Substitutions in a nanobody against a Bacillaceae general stress protein

Our target is a general stress protein from Bacillaceae: MSEKVMEIQLMDEWKELLTSHTPTLVLKHSTTCPISAEAYNQFIAYVNDQDNDEIKFALVKVIEQRPISNQIAEDLNLKHESPQCILVKDQQVIWSATHWAVTKEAITEQI

Our starting binder is a nanobody: QVQLVESGGGSVQAGGSLRLSCVASGDTSNLVSIGWFRQAPGKEREGVAALMIRKGETYYADSVKGRFTVSLDNAKNTVYLQMNSLKPEDTALYYCAAEVEVESTELYSEYEHYWGQGTQVTVSA

In silico complex, binder last:
Amino acid sequence: MSEKVMEIQLMDEWKELLTSHTPTLVLKHSTTCPISAEAYNQFIAYVNDQDNDEIKFALVKVIEQRPISNQIAEDLNLKHESPQCILVKDQQVIWSATHWAVTKEAITEQI
Amino acid sequence: QVQLVESGGGSVQAGGSLRLSCVASGDTSNLVSIGWFRQAPGKEREGVAALMIRKGETYYADSVKGRFTVSLDNAKNTVYLQMNSLKPEDTALYYCAAEVEVESTELYSEYEHYWGQGTQVTVSA
């Protein structure tokens, strides 16, 4: 995993990202799903290919951290999917993509 | 609940073409996506191309864009992968994979994944 990406493992970590004024790109990732593995590769490729300090990058493992994954869906009023990539700013979803639509190209078009 | 059977693999020289078929059977009413993965010896399995059933949108890995085309024949429950301009780097075991929605609520959806046994594609220089 890129050192630029924070893995969310505590509810307080999610709450801090949610209330931050810095936009955050969050990947909901399933470690056992091949579609999610491809989305992860696309997400990491984006993170590594740019030098943008104005965006935070985070990942949550949806099976291992189910309560946090569910809380993200509730806090953003965004139906849970996996994989799911979400751009969050000021507690609102600016953009999201799921499944095969999570690509480096799609992320690049939004940031 | 879903069975996938691939066919169409084989050996071809570089620059050639192959068409893979994947026939889906069983309970296909909740298919969300169906697509192709490949795994070369000593490498991780990777996504190649896929079709999102309800939206009709397609995905292609960068390495195959412009050369491969995924399509669906609803009447035959068959997904095709047309592979043109094949390269030795395309040599791999190709798997058909289906994503089926097994639970959907306003808060989340849950999915199961089904795999074929794979069909070998070998591209000689």

The site combines helical target residues, including P34, I35 and E38, with two loop stretches, K79 to E81 and H99 to W100. In the starting design, binder residues S33, F37, A50, M52 and Y59 gather around target W100. The binder's CDR3 loop runs along target K79, H80 and E81, and also reaches target H99, C33 and I35. Numbering is sequential along each chain and follows no antibody scheme.

All the structures and binding effects we discuss are computed, and none has been measured. Each candidate is built on the best design so far, which we call the reference, and its substitutions carry forward only if it replaces that reference.

1. We begin in CDR3 with E106P and L107R. E106 only grazes target K79, while L107 shares a backbone hydrogen bond with target H80. The candidate comes out ahead in the prediction and becomes the reference. Both contacts persist, so they do not explain the gain. Proline may stiffen the loop, and arginine may suit an exposed position better than leucine, but we cannot separate their effects.

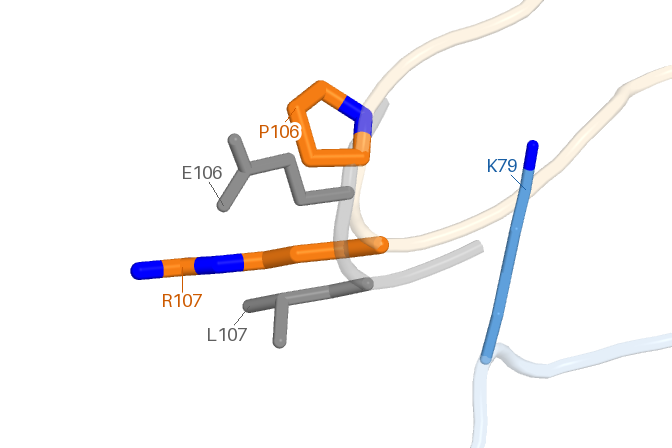
Binder substitutions E106P and L107R are shown with target K79, with old side chains in gray, new ones in orange and target residues in blue. These views use one predicted model apiece and draw its polar contacts as dashes; only those that persist from model to model count as bonds in the text.

2. Now take A50L in CDR2 with Y108M and H113Y in CDR3. A50 rests against target W100, Y108 against target H80, and H113 lightly brushes target C33 and I35. This is a far poorer predicted binder. No reliable bound arrangement emerges, so we have no new contacts to read. Leucine might crowd the target tryptophan, though any of the three substitutions could be responsible.

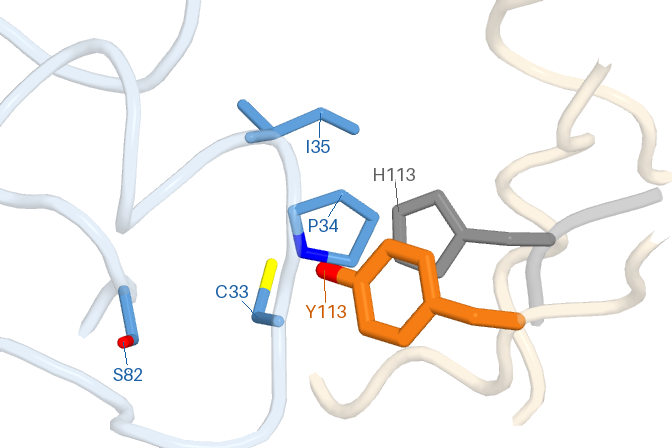
Binder H113Y appears with target C33, P34, I35 and S82.

3. Y111E replaces a CDR3 tyrosine that hydrogen-bonds to target E81 and leans on target H99. The substitution is computed to be unfavorable. Glutamate keeps the histidine contact but loses the hydrogen bond, and binder S109 trades its bond to target K79 for a backbone bond to target H80. A negative charge is probably a poor neighbor for the acidic target E81.

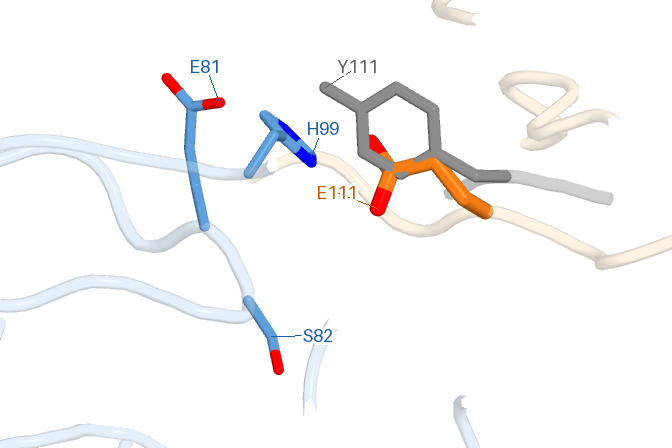
Here binder Y111E is drawn with target E81, S82 and H99.

4. Consider S33P in CDR1 together with T105I in CDR3. S33 hydrogen-bonds to target W100, and the backbone of T105 bonds to target K79. The pair is predicted to be severely damaging, and the complex cannot be modelled with confidence. Proline removes the serine hydroxyl and restricts the backbone, which offers one explanation, but isoleucine could also disturb CDR3.

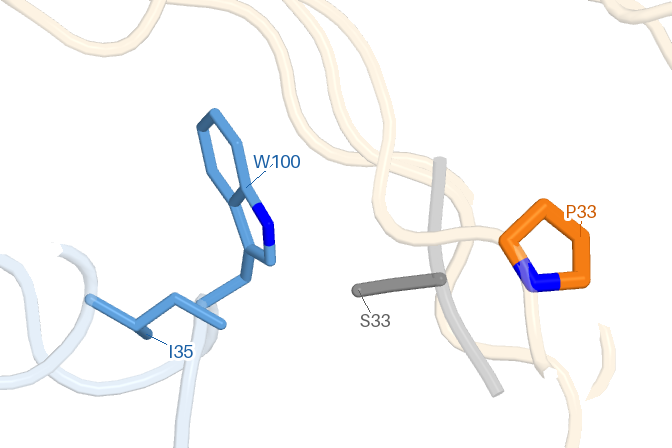
Target I35 and W100 accompany binder S33P.

5. This candidate combines M52L in CDR2 with S104Q in CDR3. M52 lies against target W100, and S104 hydrogen-bonds to target K79. In the prediction it falls far behind the reference, with no dependable placement on the target. Branched leucine may fit the tryptophan less well than flexible methionine, or glutamine may be too long to reproduce the serine's bond.

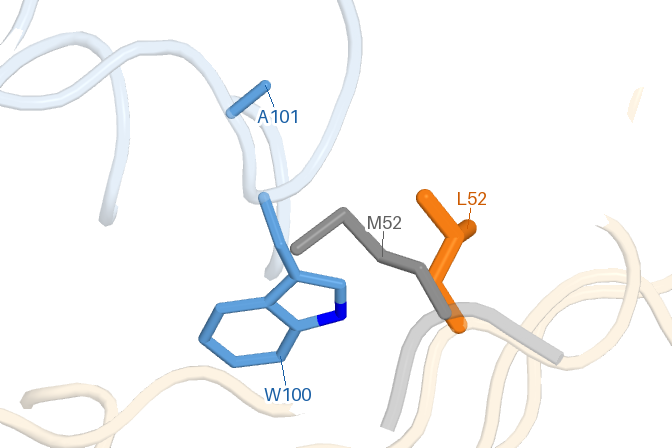
Binder M52L is shown beside target W100 and A101.

6. Next come A50T and Y111F. A50 touches target W100, while Y111 bonds to target E81 and contacts target H99. Together they are computed to be strongly unfavorable, and the binding geometry is uncertain. Phenylalanine lacks the tyrosine's hydrogen-bonding hydroxyl, and threonine adds a branch where alanine has only a methyl group. Either could plausibly account for the loss.

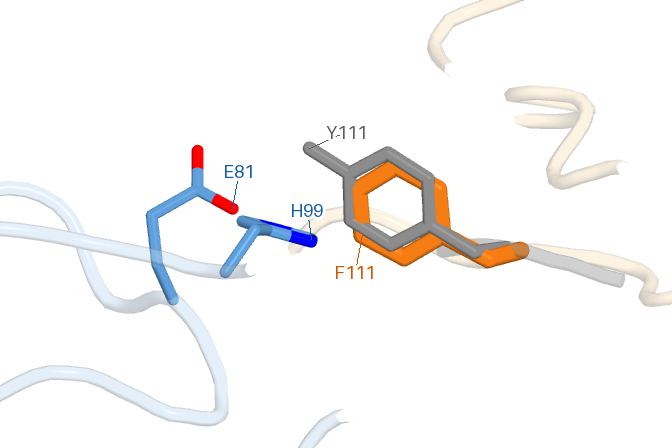
Binder Y111F, laid onto the earlier design's pose, appears with target E81 and H99.

7. With S33D and R107H, we change the serine bonded to target W100 and the arginine whose backbone pairs with target H80. The result is a poorer predicted binder. Yet hydrogen bonds survive at both positions, D33 also presses against the tryptophan, and binder M52 gains contact with target A101. The contacts alone do not explain the decline. One possibility is the cost of partly burying a charged aspartate.

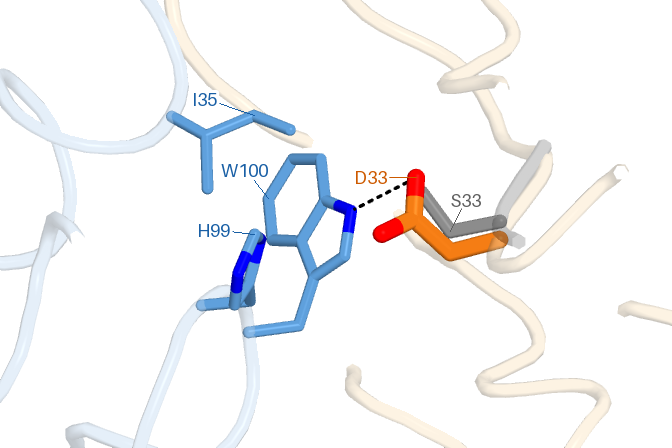
Binder S33D is drawn with target I35, H99 and W100.

8. Here L31I in CDR1 joins E103R and Y108F in CDR3. Neither L31 nor E103 consistently touches the target, whereas Y108 sits against target H80. The combination is predicted to be advantageous, and we adopt it as the reference. F108 keeps the histidine contact, suggesting that the hydroxyl is dispensable here, while I31 and R103 still make no lasting contact. Elsewhere, binder Y59 gains a hydrogen bond to target Q42. That may help, but no single substitution can take the credit.

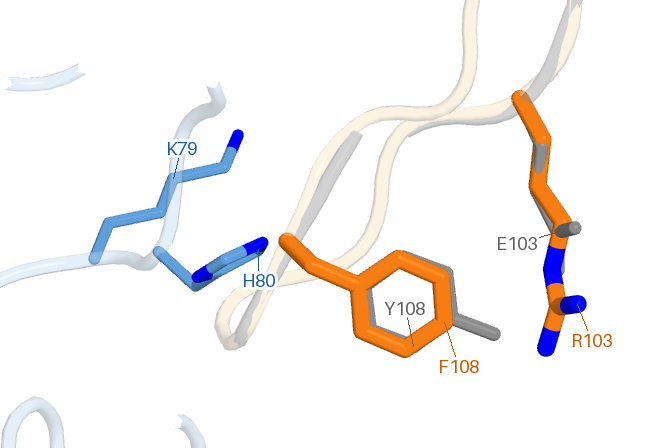
Binder Y108F and E103R appear with target K79 and H80.

9. S33D returns, now paired with F108S. S33 bonds to target W100, and F108 rests on target H80. This candidate comes out behind in the prediction. D33 again keeps the bond and adds packing, binder M52 again reaches target A101, and S108 still touches the histidine. Two losses involving aspartate cast suspicion on it, although giving up the aromatic ring may also cost something.

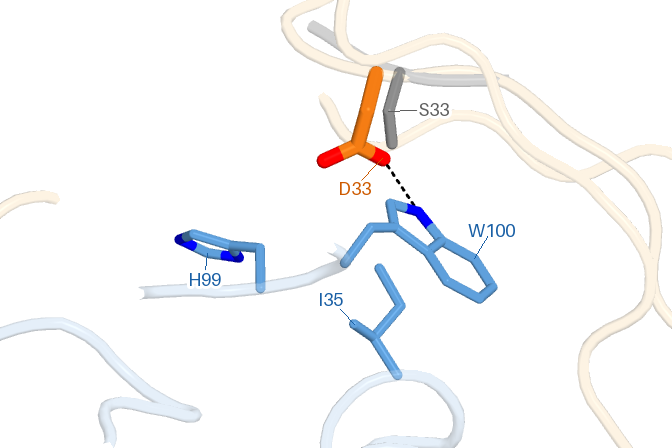
Target I35, H99 and W100 are shown with binder S33D.

10. Now we alter all three CDRs, with G35D, A50M and R107K. G35 just skims target W100, A50 sits against it, and R107 makes the backbone bond to target H80. The set is predicted to be highly damaging and yields no trustworthy complex. Since lysine preserves arginine's charge, the likelier cause is the extra bulk and negative charge beside the tryptophan.

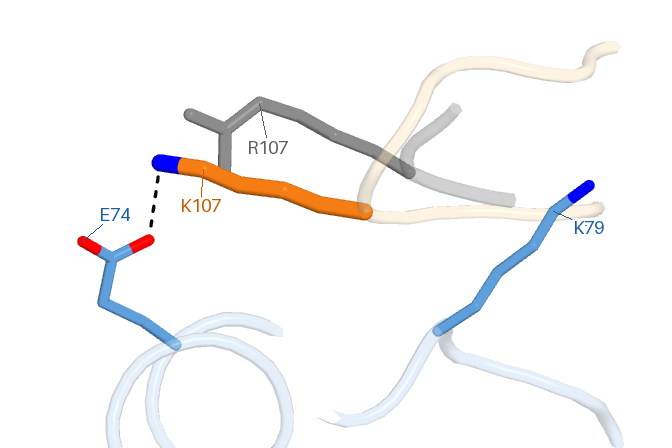
Binder R107K is drawn with target E74 and K79.

11. G35A, S104P and R107Q act on the glycine near target W100, the serine bonded to target K79, and the arginine paired with the backbone of target H80. We get a much poorer predicted binder. A35 now contacts the tryptophan and Q107 retains the backbone bond, but P104 loses its hold on the target, and binder Y59 loses its bond to target Q42. Those missing bonds may explain the result, though the added methyl at position 35 could also be unwelcome.

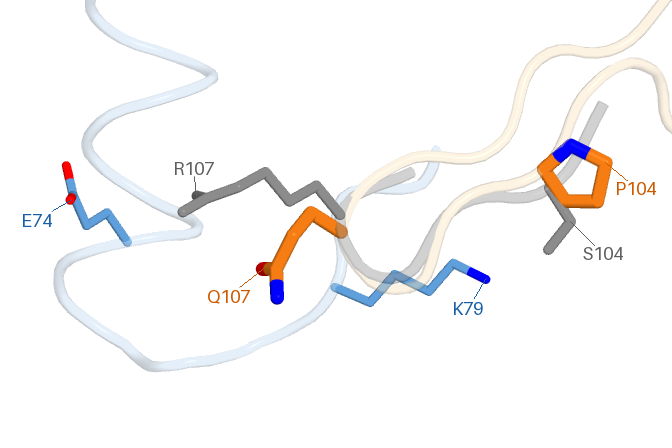
Binder R107Q and S104P are shown with target E74 and K79.

12. Take R107Q again, this time with A50V. The old residues supply the backbone bond to target H80 and a contact with target W100, respectively. The prediction puts this candidate far behind and leaves its placement unresolved. Leucine, threonine, methionine and valine at binder position 50 have now all accompanied large losses. This suggests a tight space, although none of them is tested alone.

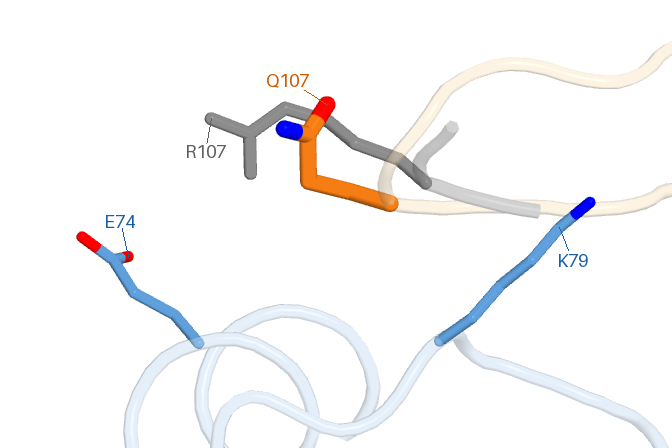
Target E74 and K79 appear with binder R107Q.

13. H113A changes a single CDR3 residue, which in the current reference lies against target P34. It is computed to be very unfavorable. Alanine still touches the proline, binder S109 gains a backbone bond to target H80, and binder D62 comes close to the similarly charged target E105. Removing the ring may loosen the packing and let the binder shift toward that repulsion.

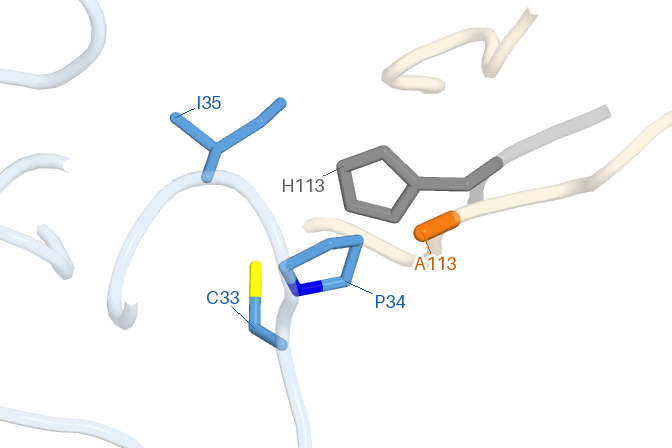
Binder H113A is shown with target C33, P34 and I35.

14. S109R replaces a CDR3 serine that hydrogen-bonds to target K79. The substitution is predicted to be strongly damaging. Arginine forms a salt bridge with target E81, but it also lies against target K79, bringing two positive charges together. The repulsion and the lost hydrogen bond apparently outweigh the new bridge, so a charged side chain has to be judged against all its neighbors.

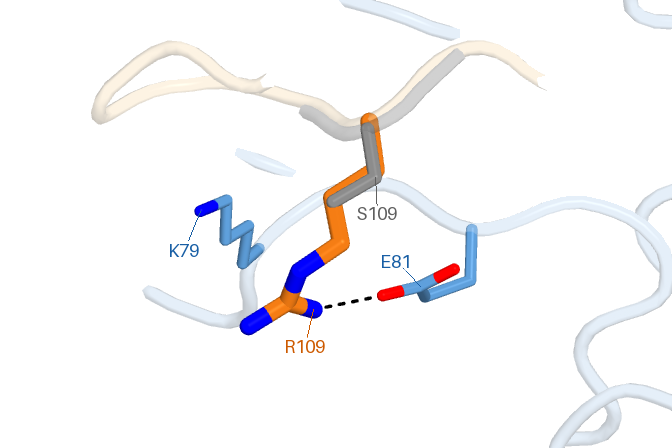
Binder S109R is drawn with target K79 and E81.

15. We now pair R107Q with S109F. R107 bonds through its backbone to target H80, and S109 bonds to target K79. The candidate comes out far behind in the prediction, without a convincing bound structure. Phenylalanine, like arginine, is bulky and lacks a hydroxyl, so position 109 may need a small polar residue. We cannot exclude a contribution from R107Q.

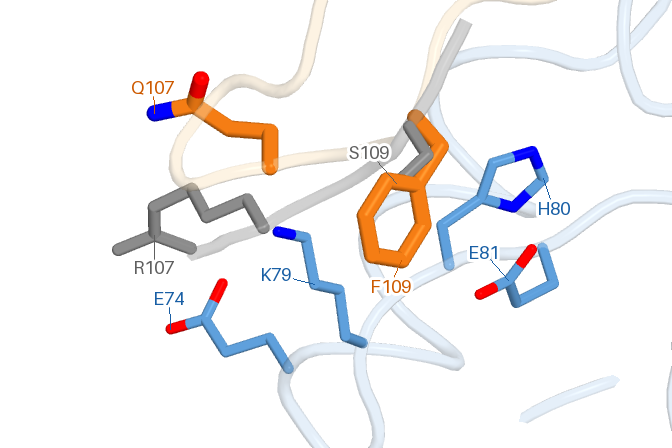
Binder S109F and R107Q appear with target E74, K79, H80 and E81.

16. This candidate carries A50V, S104T and Y111F. A50 contacts target W100, S104 bonds to target K79, and Y111 bonds to target E81 while resting against it and target H99. The trio is computed to be deeply unfavorable, and no clear binding arrangement results. The outcome fits both crowding at position 50 and a need for the hydroxyl at 111, and leaves the effect of S104T unknown.

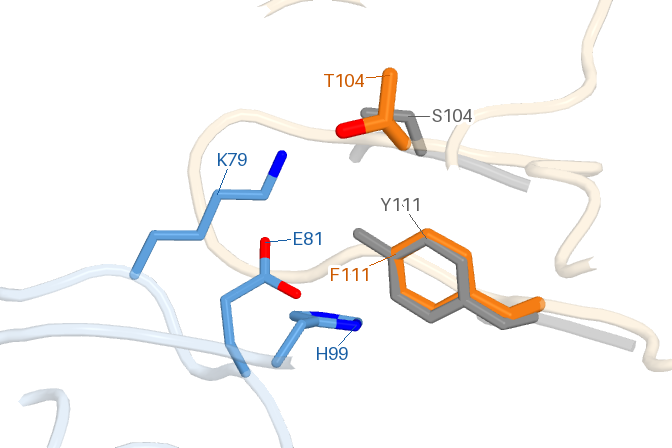
Binder Y111F and S104T, laid onto the earlier design's pose, are shown with target K79, E81 and H99.

17. H113F exchanges the histidine that contacts target P34 for phenylalanine. This is a better predicted binder, and it becomes the reference. F113 spreads across target C33, P34 and I35. That patch is largely nonpolar, so a hydrophobic ring probably covers it better than polar histidine or tiny alanine. Because the substitution stands alone, we can assign it the gain.

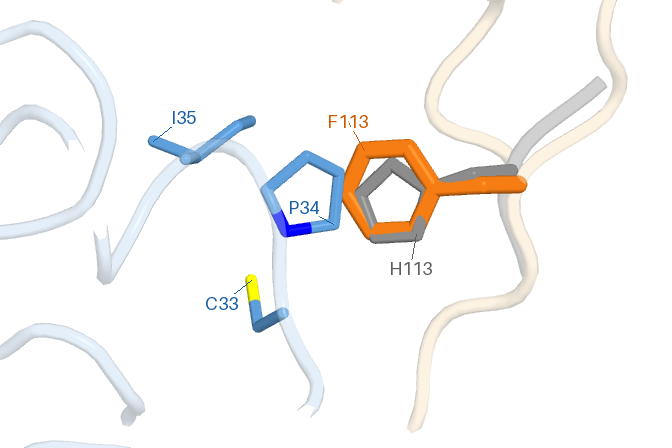
Binder H113F is drawn with target C33, P34 and I35.

The best design overall is candidate 17, which carries L31I, E103R, E106P, L107R, Y108F and H113F. It comes out far ahead of the start in the prediction, and its interface is modelled with confidence.

Here is its sequence: QVQLVESGGGSVQAGGSLRLSCVASGDTSNIVSIGWFRQAPGKEREGVAALMIRKGETYYADSVKGRFTVSLDNAKNTVYLQMNSLKPEDTALYYCAAEVEVRSTPRFSEYEFYWGQGTQVTVSA

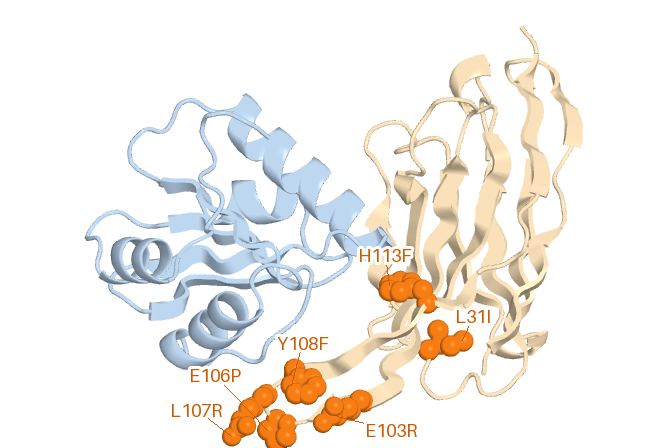
The whole final complex shows the target in pale blue and the binder in pale orange, with side chains that differ from the start as orange spheres.

So what does this target want from a binder? Around target W100, the predictions favor keeping the binder's original arrangement: small residues at G35 and A50, a neutral hydrogen-bonding S33, and larger packing side chains at F37, M52 and Y59. That tyrosine also bonds to target E38 and Q42. Over target C33, P34 and I35, they favor a nonpolar ring at binder position 113, with framework residues F37 and W115 also covering the proline.

Along CDR3, the favored design meets target K79 with the small polar S104 and S109 and the backbone of T105. It engages target H80 through the backbone of R107 and the ring of F108, and it hydrogen-bonds to target E81 and H99 through binder Y111 and E99, respectively.

Single substitutions give the clearest predicted warnings: avoid arginine at binder position 109, glutamate at 111 and alanine at 113. Combined substitutions argue, less directly, against bulk or negative charge beside target W100 and against removing the binder's hydroxyls at 33, 104 and 111. Added contacts alone are a poor guide, since several losing candidates gain them. The predictions favor side chains whose size and charge suit their whole surroundings.